# Interface mutations in a nanobody designed against the molybdopterin synthase sulfur carrier subunit

The surface covered by the nanobody comprised a sheet face of mixed nonpolar and charged character, the adjoining helix and loops, and the C-terminal tail. It belonged to the target, the sulfur carrier subunit of molybdopterin synthase from Alphaproteobacteria.

Target sequence: MKIKLEFFGPVRDRIGDYPATLTLDACPQTLDALVATLAGQLENGGVLLDPHLRIAINDQLVTRQQTLTLGEGAHIAVLSPFSGG

Starting nanobody (VHH) sequence: QVQLQESGGGLVQAGGSLRLSCAASERITSDDDFGWYRQAPGKEREFVATIVRGDRTYYADSVKGRFTISRDNAKNTVYLQMNSLKPEDTAVYYCAADLKLRGRTSDYWGQGTQVTVSS

Co-folded model of the target and the binder:
């Protein structure tokens, strides 16, 4: 399954370079499974294990209790909270 | 040093509307990320809305459909349009930015503007 990937906020600096499209090795059905899949397939993917990150699929923020419905070409956005100044 | 200044807060009746502004002291571009957060007394600061590169927007579930974030790069300003306000929306609202200037990794925060929604 091929997806589009973007990072926003402070996590964008921590992940470094990443592919704009990624072929997932699995078809995750939970937020935890998606995060684990991405973390294993990205160079600096350990940053994704931060529980404060928010994930959006096709512009909709997902919750931890939500069953994911990923389709081919889905847009996955990873958002981090802004740090205090 | 980049400064963010919020304005537009105030007292409003439930069901009313307010528009918050966040003026940046330096030029902003479509590559910059902005967000609105809020903090009610005795509670942790919570995410409200963000606008990121490409003008994509994301909202907390509690405000989705009622609040709209936008930006006007020509005026160096980010807006939060708040409609159908509820007493639960009462908080200090903060603007935050991640500006993609060369050699920069720090976020910037404004001082906050009070929004009070009376029942």
């Amino acid at each position: 399954m091929k997806i589009k990937l973007e990072f926003f906020g402070p996590v964008r600096d921590r992940i470094g370079d990443y592919p704009a499209t990624l072929t997932l090795d699995a078809c995750p059905q939970t937020l935890d499974a998606l995060v684990a899949t991405l973390a294993g397939q990205l160079e600096n993917g350990g940053v994704l294990l931060d529980p404060h990150l928010r994930i959006a699929i096709n512009d909709q923020l997902v919750t931890r209790q939500q069953t994911l419905t990923l389709g081919e070409g889905a847009h996955i956005a990873v958002l981090s909270p802004f740090s205090g100044g | 040093q980049v400064q963010l200044q919020e304005s537009g807060g105030g007292l409003v009746q439930a069901g009313g509307s307010l528009r918050l502004s966040c003026a940046a002291s330096e030029r902003i571009t479509s590559d910059d990320d902005f967000g609105w957060y809020r903090q009610a007394p005795g509670k942790e600061r919570e995410f409200v809305a963000t606008i990121v590169r490409g003008d994509r927007t994301y909202y907390a579930d509690s405000v989705k459909g009622r609040f709209t974030i936008s930006r006007d790069n020509a005026k160096n300003t980010v807006y939060l349009q708040m409609n159908s306000l509820k007493p639960e929306d009462t908080a200090v609202y903060y603007c935050a930015a991640d500006l993609k200037l060369r050699g920069r990794t720090s976020d910037y925060w404004g001082q906050g503007t009070q929004v009070t929604v009376s029942s």

All structures, and all gains, losses and neutral effects, were computational estimates rather than measurements. Residues were numbered sequentially along each chain, without an antibody numbering scheme. Each candidate was made from and compared with the parent, the best design up to that point.

## 1. R53S

R53S removed a CDR2 arginine that formed a salt bridge with target Glu6 and lay against target Phe8, close to the like-charged target Arg12. The mutation left the predicted hold on the target about as it was, and the parent was retained. The serine only grazed Phe8 and Arg12, so relief of repulsion may have offset the lost salt bridge.

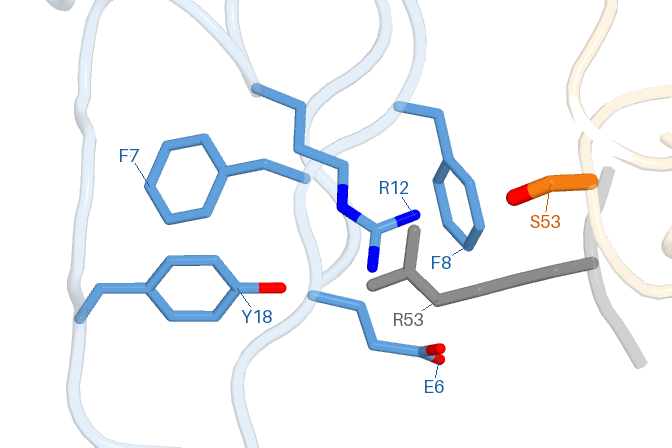
R53S beside target Glu6, Phe8 and Arg12, with the old side chain in gray, the new one in orange and target residues in blue. These views use one predicted model apiece and draw its polar contacts as dashes; only those that persist from model to model count as bonds in the text.

## 2. Y59A + A96S

Y59A + A96S changed CDR2 Tyr59, in marginal contact with target Leu61, and CDR3 Ala96, which rested against target Phe82. Bearing both mutations, the nanobody was predicted to bind less strongly, and neither was kept. The complex could not be modelled reliably. A hydroxyl may have been unwelcome beside the phenyl ring, but its effect was inseparable from the loss of the tyrosine.

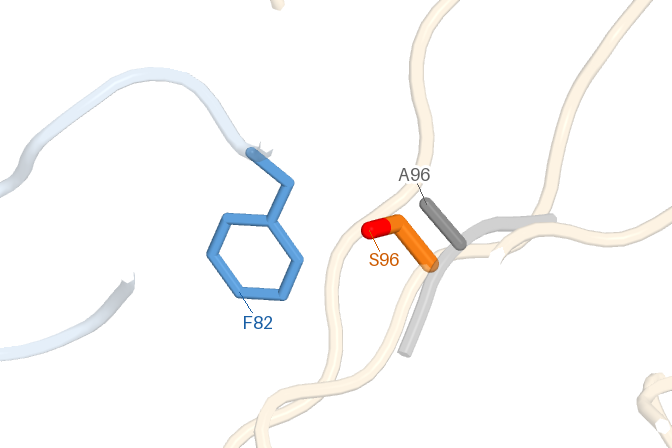
A96S beside target Phe82.

## 3. R56T + A96I

R56T + A96I replaced CDR2 Arg56, a salt-bridge partner of target Glu6, and enlarged the alanine next to target Phe82. With this pair, the complex was expected to be less stable, so the parent stood. No dependable binding geometry emerged. Threonine cannot supply a positive charge and isoleucine may have crowded Phe82, so either could have contributed.

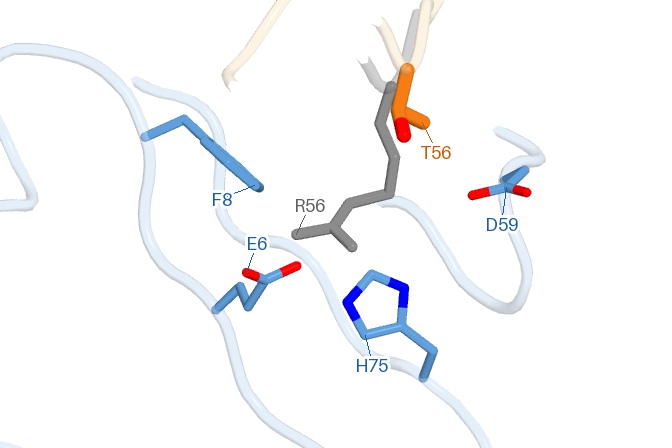
R56T among target Glu6, Phe8, Asp59 and His75.

## 4. A97L

A97L enlarged CDR3 Ala97, which lay at the limit of contact with target Phe82. Grafting it onto the parent loosened the predicted grip, and it was dropped. The placement of the nanobody was uncertain, and the alanine's slight contact offered no explanation for the loss.

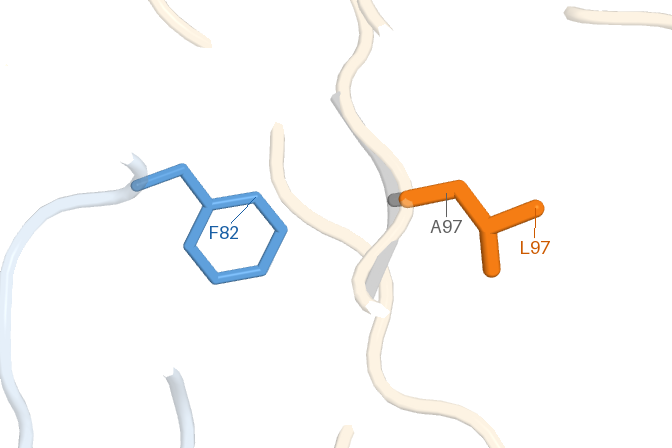
A97L laid onto the parent's pose, beside target Phe82.

## 5. V52I + Y58L

V52I + Y58L altered two CDR2 residues facing the sheet: Val52, against target Phe8, and Tyr58, spread over target Ala56, Asp59, Ala77 and Leu79. The pair amounted to a predicted downgrade to binding and was discarded. New contacts could not be assigned with confidence, although added bulk at one position and a missing flat ring at the other may both have spoiled the fit.

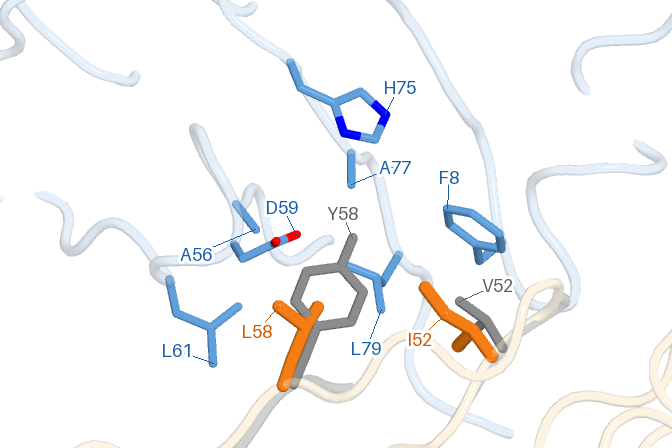
V52I + Y58L near target Phe8, Ala56, Asp59, Ala77 and Leu79.

## 6. D33E + D98Y

D33E + D98Y lengthened CDR1 Asp33, hydrogen-bonded to the backbone of target Gly9 and touching target Phe82, and replaced CDR3 Asp98, which lay near the like-charged target Asp13. Predicted binding after these mutations was stronger, and the candidate became the parent.

The glutamate kept the Gly9 bond and leaned on target Phe8 instead of Phe82. The tyrosine covered target Gly9, Pro10 and Phe82 and hydrogen-bonded to Asp13. Elsewhere, binder Trp109 reached target Gly85, and binder Lys100 no longer lay near target Arg12. Exchanging repulsion for packing was a plausible cause, although neither mutation was tested alone.

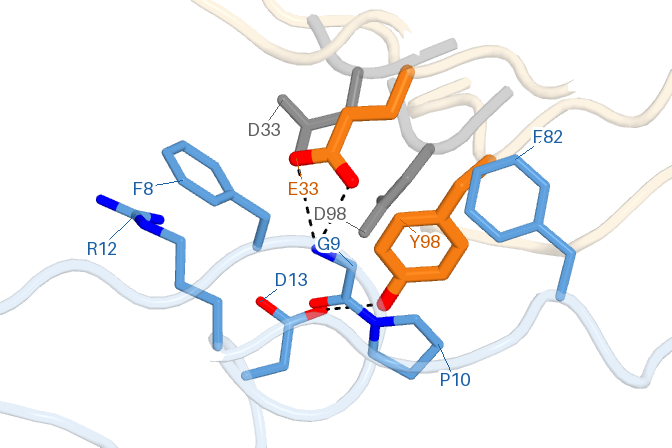
D33E + D98Y with target Phe8, Gly9, Pro10, Asp13 and Phe82.

## 7. Y58F

Y58F removed the hydroxyl from binder Tyr58, which in this parent covered target Ala56, Asp59, Leu61 and Leu79. It left the computed hold essentially as it was and was not carried forward. Phenylalanine preserved those contacts and added target Phe8 and Ala77, while binder Asp107 met target Phe82. The ring therefore appeared to matter more than its hydroxyl.

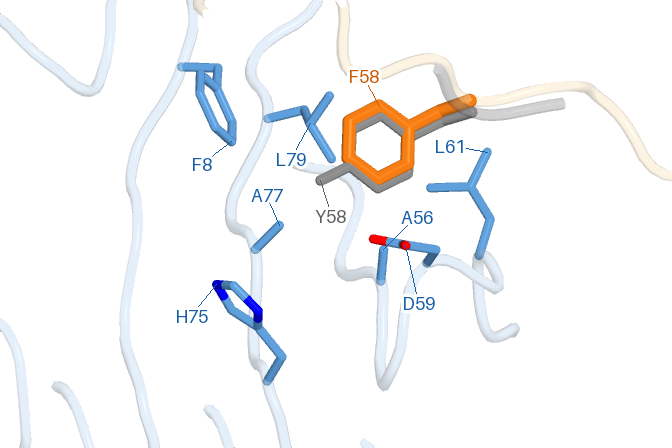
Y58F with target Phe8, Ala56, Asp59, Leu61, Ala77 and Leu79.

## 8. R56Y + Y58H

R56Y + Y58H replaced binder Arg56, here salt-bridged to target Glu6 and Asp59 and hydrogen-bonded to target His75, together with the tyrosine lying on the sheet. Bearing this pair, the nanobody was predicted to bind far less strongly, and the parent was kept. No reliable arrangement of the chains was obtained. The candidate probably suffered from losing a cation near two acids while also acquiring a smaller, more polar ring at position 58.

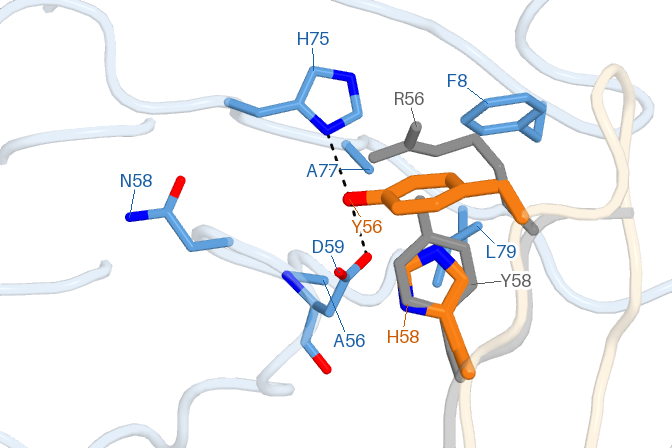
R56Y + Y58H near target Phe8, Ala56, Asp59, His75 and Leu79.

## 9. V52Y

V52Y placed a large aromatic side chain where CDR2 Val52 touched target Phe8. With it, the complex was expected to be about as stable as before, and valine was retained. The tyrosine contacted target Phe8, Gly9, Leu79 and Phe82 and hydrogen-bonded to the target Ser80 backbone. Binder Asp31 and Glu33 engaged target Arg12, and Glu33 exchanged Phe8 for Phe82. These richer contacts did not explain the neutral result.

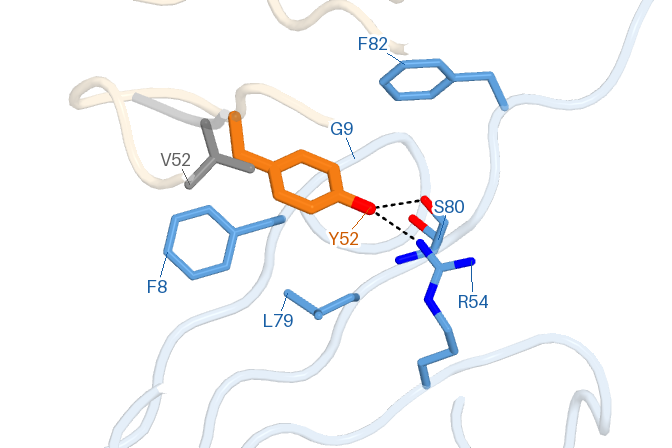
V52Y among target Phe8, Gly9, Leu79, Ser80 and Phe82.

## 10. Y98R + T105R

Y98R + T105R introduced two arginines into CDR3. Binder Tyr98 had covered target Gly9, Pro10 and Phe82 and hydrogen-bonded to target Asp13, which binder Thr105 scarcely reached. Computed binding after the change was stronger, and this candidate became the parent.

Binder Arg98 ran along target Pro10, Ser80 and Phe82 and hydrogen-bonded to the target backbone at Ser80 and Pro81. Binder Arg105 lay against Gly9 and formed a salt bridge with Asp13, while binder Asp107 gained contact with Phe82. Long cationic side chains probably suited this combination of backbone carbonyls and an acid, though their separate shares were unknown.

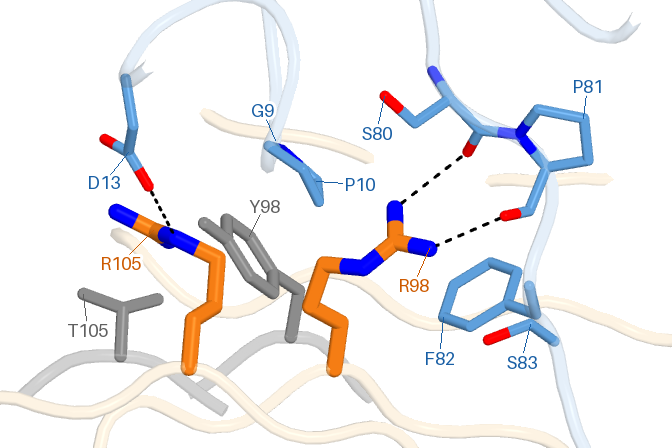
Y98R + T105R with target Gly9, Pro10, Asp13, Ser80, Pro81 and Phe82.

## 11. F34H + Y58R

F34H + Y58R changed CDR1 Phe34, which only brushed target Phe82, and binder Tyr58, lying over target Ala56, Asp59, Leu61 and Leu79. The pair was a large predicted downgrade to binding and was rejected. Without a trustworthy model, the cause remained conjectural: arginine may have put charge on a mostly nonpolar patch, and histidine may have disturbed the nanobody's own core.

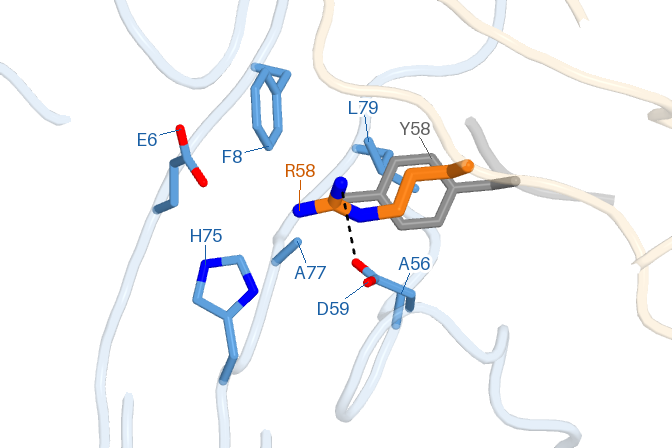
Y58R near target Phe8, Ala56, Asp59, Ala77 and Leu79.

## 12. V52I

V52I, this time alone, added a methylene group to the CDR2 valine touching target Phe8. Predicted binding afterwards was weaker, so valine stayed. Isoleucine still met Phe8, but binder Arg105 lost its contact with target Gly9. Because the larger tyrosine had been tolerated in an earlier parent, branched shape seemed a likelier cause than size alone.

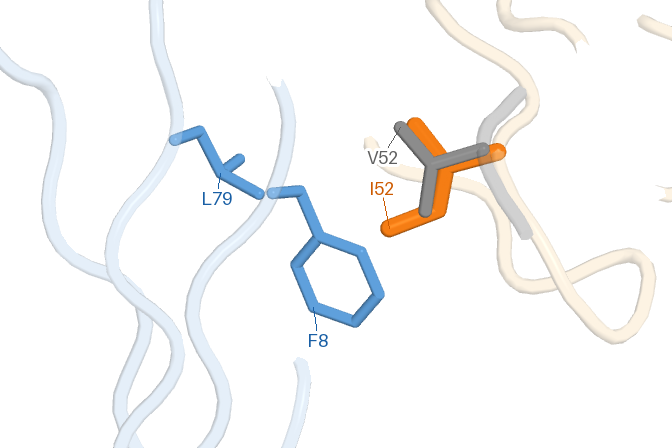
V52I beside target Phe8 and Leu79.

## 13. E33G + Y58R

E33G + Y58R removed the CDR1 side chain bonded to the target Gly9 backbone and again replaced the tyrosine on the sheet. The mutations left the predicted hold far looser and were not kept. The binding mode was unresolved. Both candidates with arginine at binder position 58 fared very poorly, which cast suspicion on it, although the lost hydrogen bond and glycine's flexibility could also have contributed here.

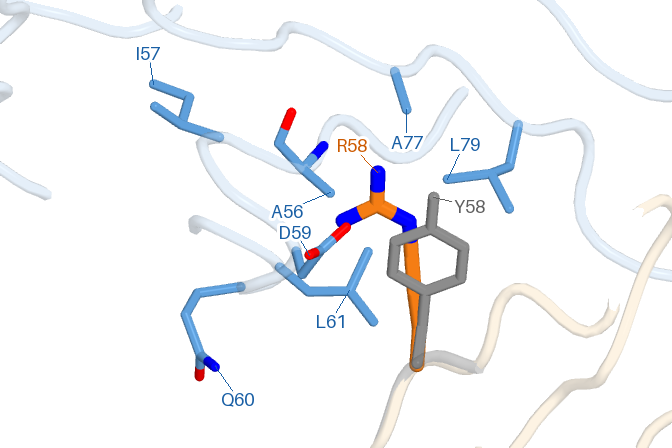
Y58R laid onto the parent's pose, with target Ala56, Asp59, Leu61 and Leu79.

## 14. R56P + D107R

R56P + D107R altered two separate parts of the interface. Binder Arg56 had engaged target Glu6 and His75, while CDR3 Asp107 touched target Phe82 and hydrogen-bonded to both backbone and side chain of target Ser83. Bearing these mutations, the nanobody was expected to bind far less strongly, and the parent stood. No credible complex was obtained. Proline could not replace the salt bridge and may have strained CDR2, and an arginine side chain could not accept hydrogen bonds as aspartate does.

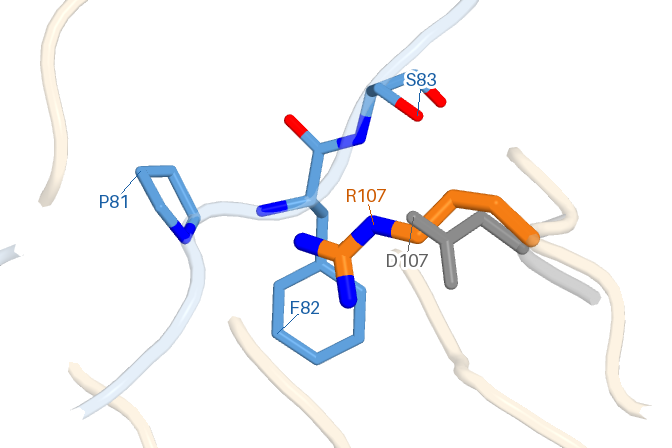
D107R laid onto the parent's pose, beside target Pro81, Phe82 and Ser83.

## 15. A96G + R105H

A96G + R105H removed the CDR3 methyl group resting on target Phe82 and the arginine that touched target Gly9 and paired with target Asp13. With both changes, the complex was predicted to be less stable, and neither was adopted. Glycine hardly reached Phe82, histidine kept only a hydrogen bond to Asp13, and binder Trp109 lost its packing against target Ser83 and Gly84. Looser enclosure of the tail and weaker charge pairing were both plausible causes.

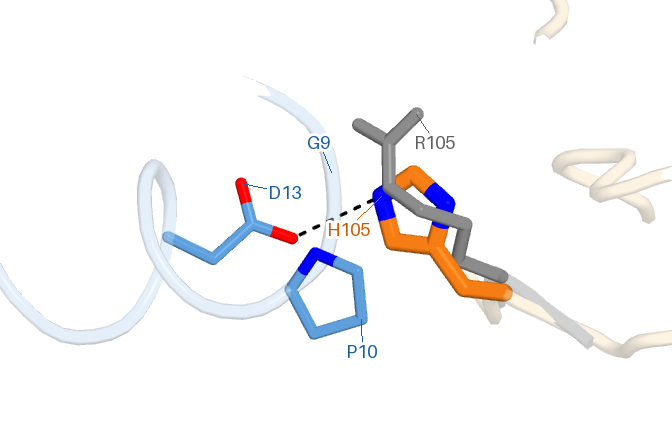
R105H with target Gly9, Pro10 and Asp13.

## 16. D107V

D107V put a nonpolar side chain in place of the CDR3 aspartate that touched target Phe82 and hydrogen-bonded to target Ser83. Grafted onto the parent, it loosened the computed grip and was set aside. Valine kept only the Phe82 contact. Binder Arg98 also lost its bonds to the target Ser80 and Pro81 backbone, and binder Arg105 left target Gly9. New packing by binder Arg56, Tyr58 and Arg98 apparently failed to compensate for the lost polar contacts along the tail.

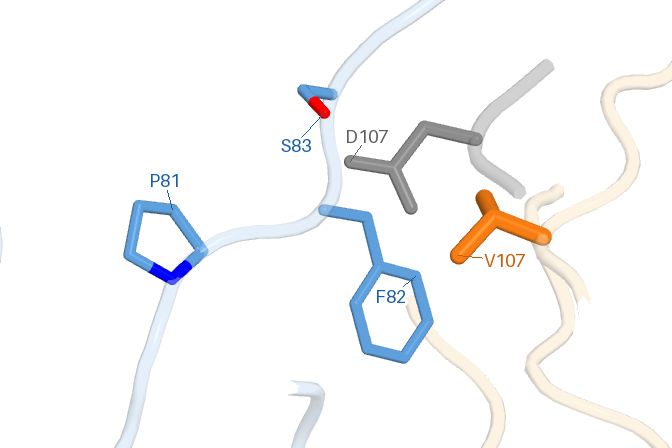
D107V beside target Pro81, Phe82 and Ser83.

## 17. F34Y + Y58L

F34Y + Y58L added a hydroxyl to binder Phe34, at the fringe of target Phe82, and replaced the ring covering target Ala56, Asp59, Leu61 and Leu79. The pair represented a predicted downgrade to binding and was not retained. Both new residues had the same partners as the old, and binder Arg56 gained packing against target His75, so the contacts did not account for the loss. Leucine may have covered the sheet less closely than a ring.

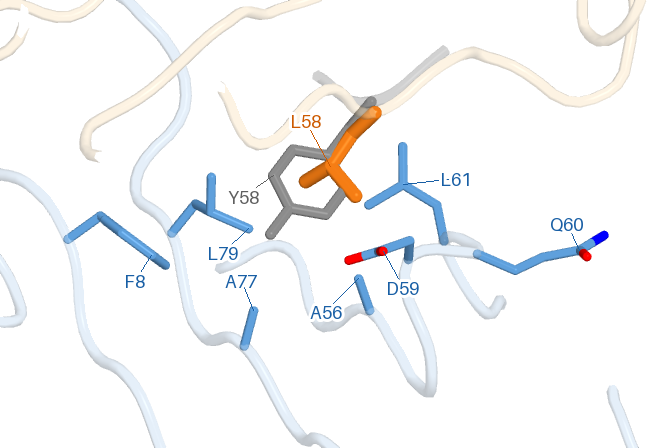
Y58L with target Ala56, Asp59, Leu61 and Leu79.

## 18. A97F

A97F introduced an aromatic ring at CDR3 Ala97, which made only glancing contact with target Phe82. Predicted binding after the mutation was stronger, and the candidate became the parent. The phenylalanine itself remained marginal to Phe82, but binder Arg105 gained a hydrogen bond to the target Gly9 backbone, while binder Asp107 lost its bond to the target Ser83 side chain. The benefit was probably indirect, perhaps through support of CDR3. Leucine here had been unfavorable in the starting design, so ring shape or the altered loop may have mattered more than bulk.

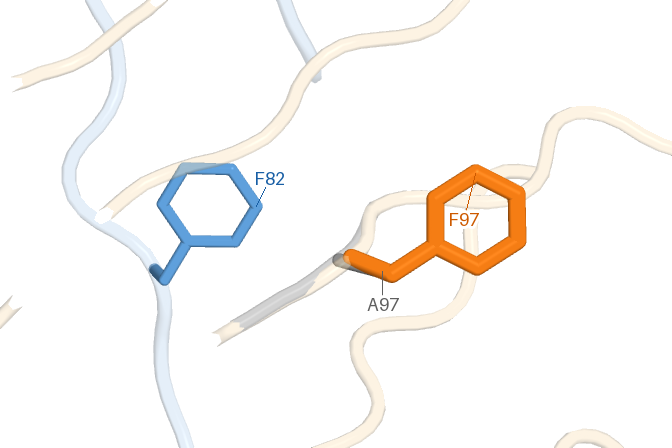
A97F beside target Phe82.

## 19. E33D + R105I

E33D + R105I shortened binder Glu33, which touched target Phe8 and bonded to the target Gly9 backbone. It also replaced binder Arg105, which bonded to that backbone, lay along target Gly9, Pro10 and Asp13, and formed a salt bridge with Asp13. The pair left the predicted hold looser, and the parent was kept. Aspartate contacted only target Phe82 and isoleucine only Pro10, suggesting that the lost polar interactions at the helix were responsible.

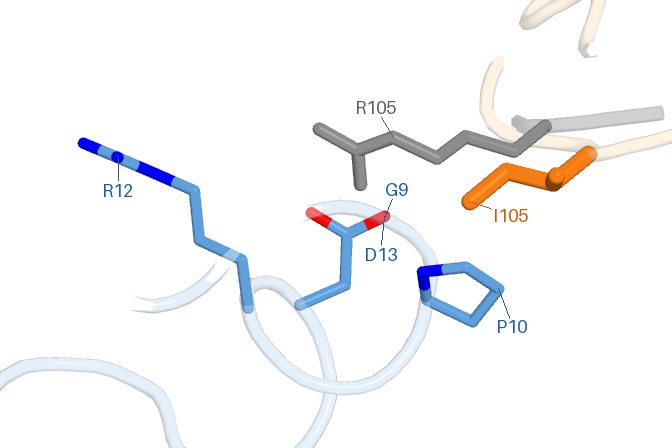
R105I with target Gly9, Pro10, Arg12 and Asp13.

## Final design and interface preferences

Candidate 18 was the best design overall and differed from the start by D33E + A97F + D98R + T105R. It ranked far above the starting nanobody in predicted binding, and its interface was modelled with moderate confidence.

Final nanobody sequence: QVQLQESGGGLVQAGGSLRLSCAASERITSDDEFGWYRQAPGKEREFVATIVRGDRTYYADSVKGRFTISRDNAKNTVYLQMNSLKPEDTAVYYCAFRLKLRGRRSDYWGQGTQVTVSS

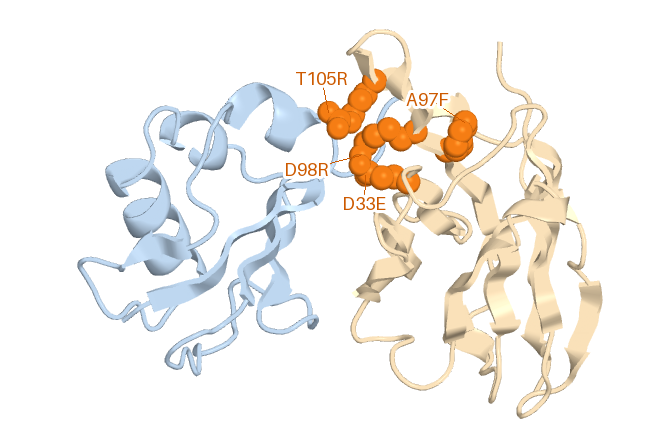
The whole final complex, with the target in pale blue, the nanobody in pale orange and the side chains that differ from the start as orange spheres.

Around target Gly9, Pro10 and Asp13, the predictions favored long side chains capable of hydrogen bonding. Arginines at binder positions 98 and 105 together reached the Ser80 and Pro81 backbone and the Asp13 carboxylate of the target, while binder Glu33 held the Gly9 backbone. Phenylalanine was preferred at binder position 97, apparently in a supporting role.

On the sheet, the predictions favored tyrosine or phenylalanine at binder position 58, arginine at 56 opposite target Glu6, and valine at 52 against target Phe8. Tyrosine at 52 and serine at 53 were tolerated. At the tail, they favored binder Ala96 beside target Phe82 and binder Asp107 beside target Ser83. Framework Tyr37 and Trp109 also held the tail, and framework Phe47 and Lys64 met target Arg54, Leu61 and Gln60, but these binder positions were never varied.

The binder mutations disfavored on their own were V52I, A97L and D107V. Evidence from paired mutations, which was less direct, also argued against removing the positive charge at binder position 56 or 105, replacing Ala96, reversing the charge at 107, or putting leucine, and especially histidine or arginine, at 58.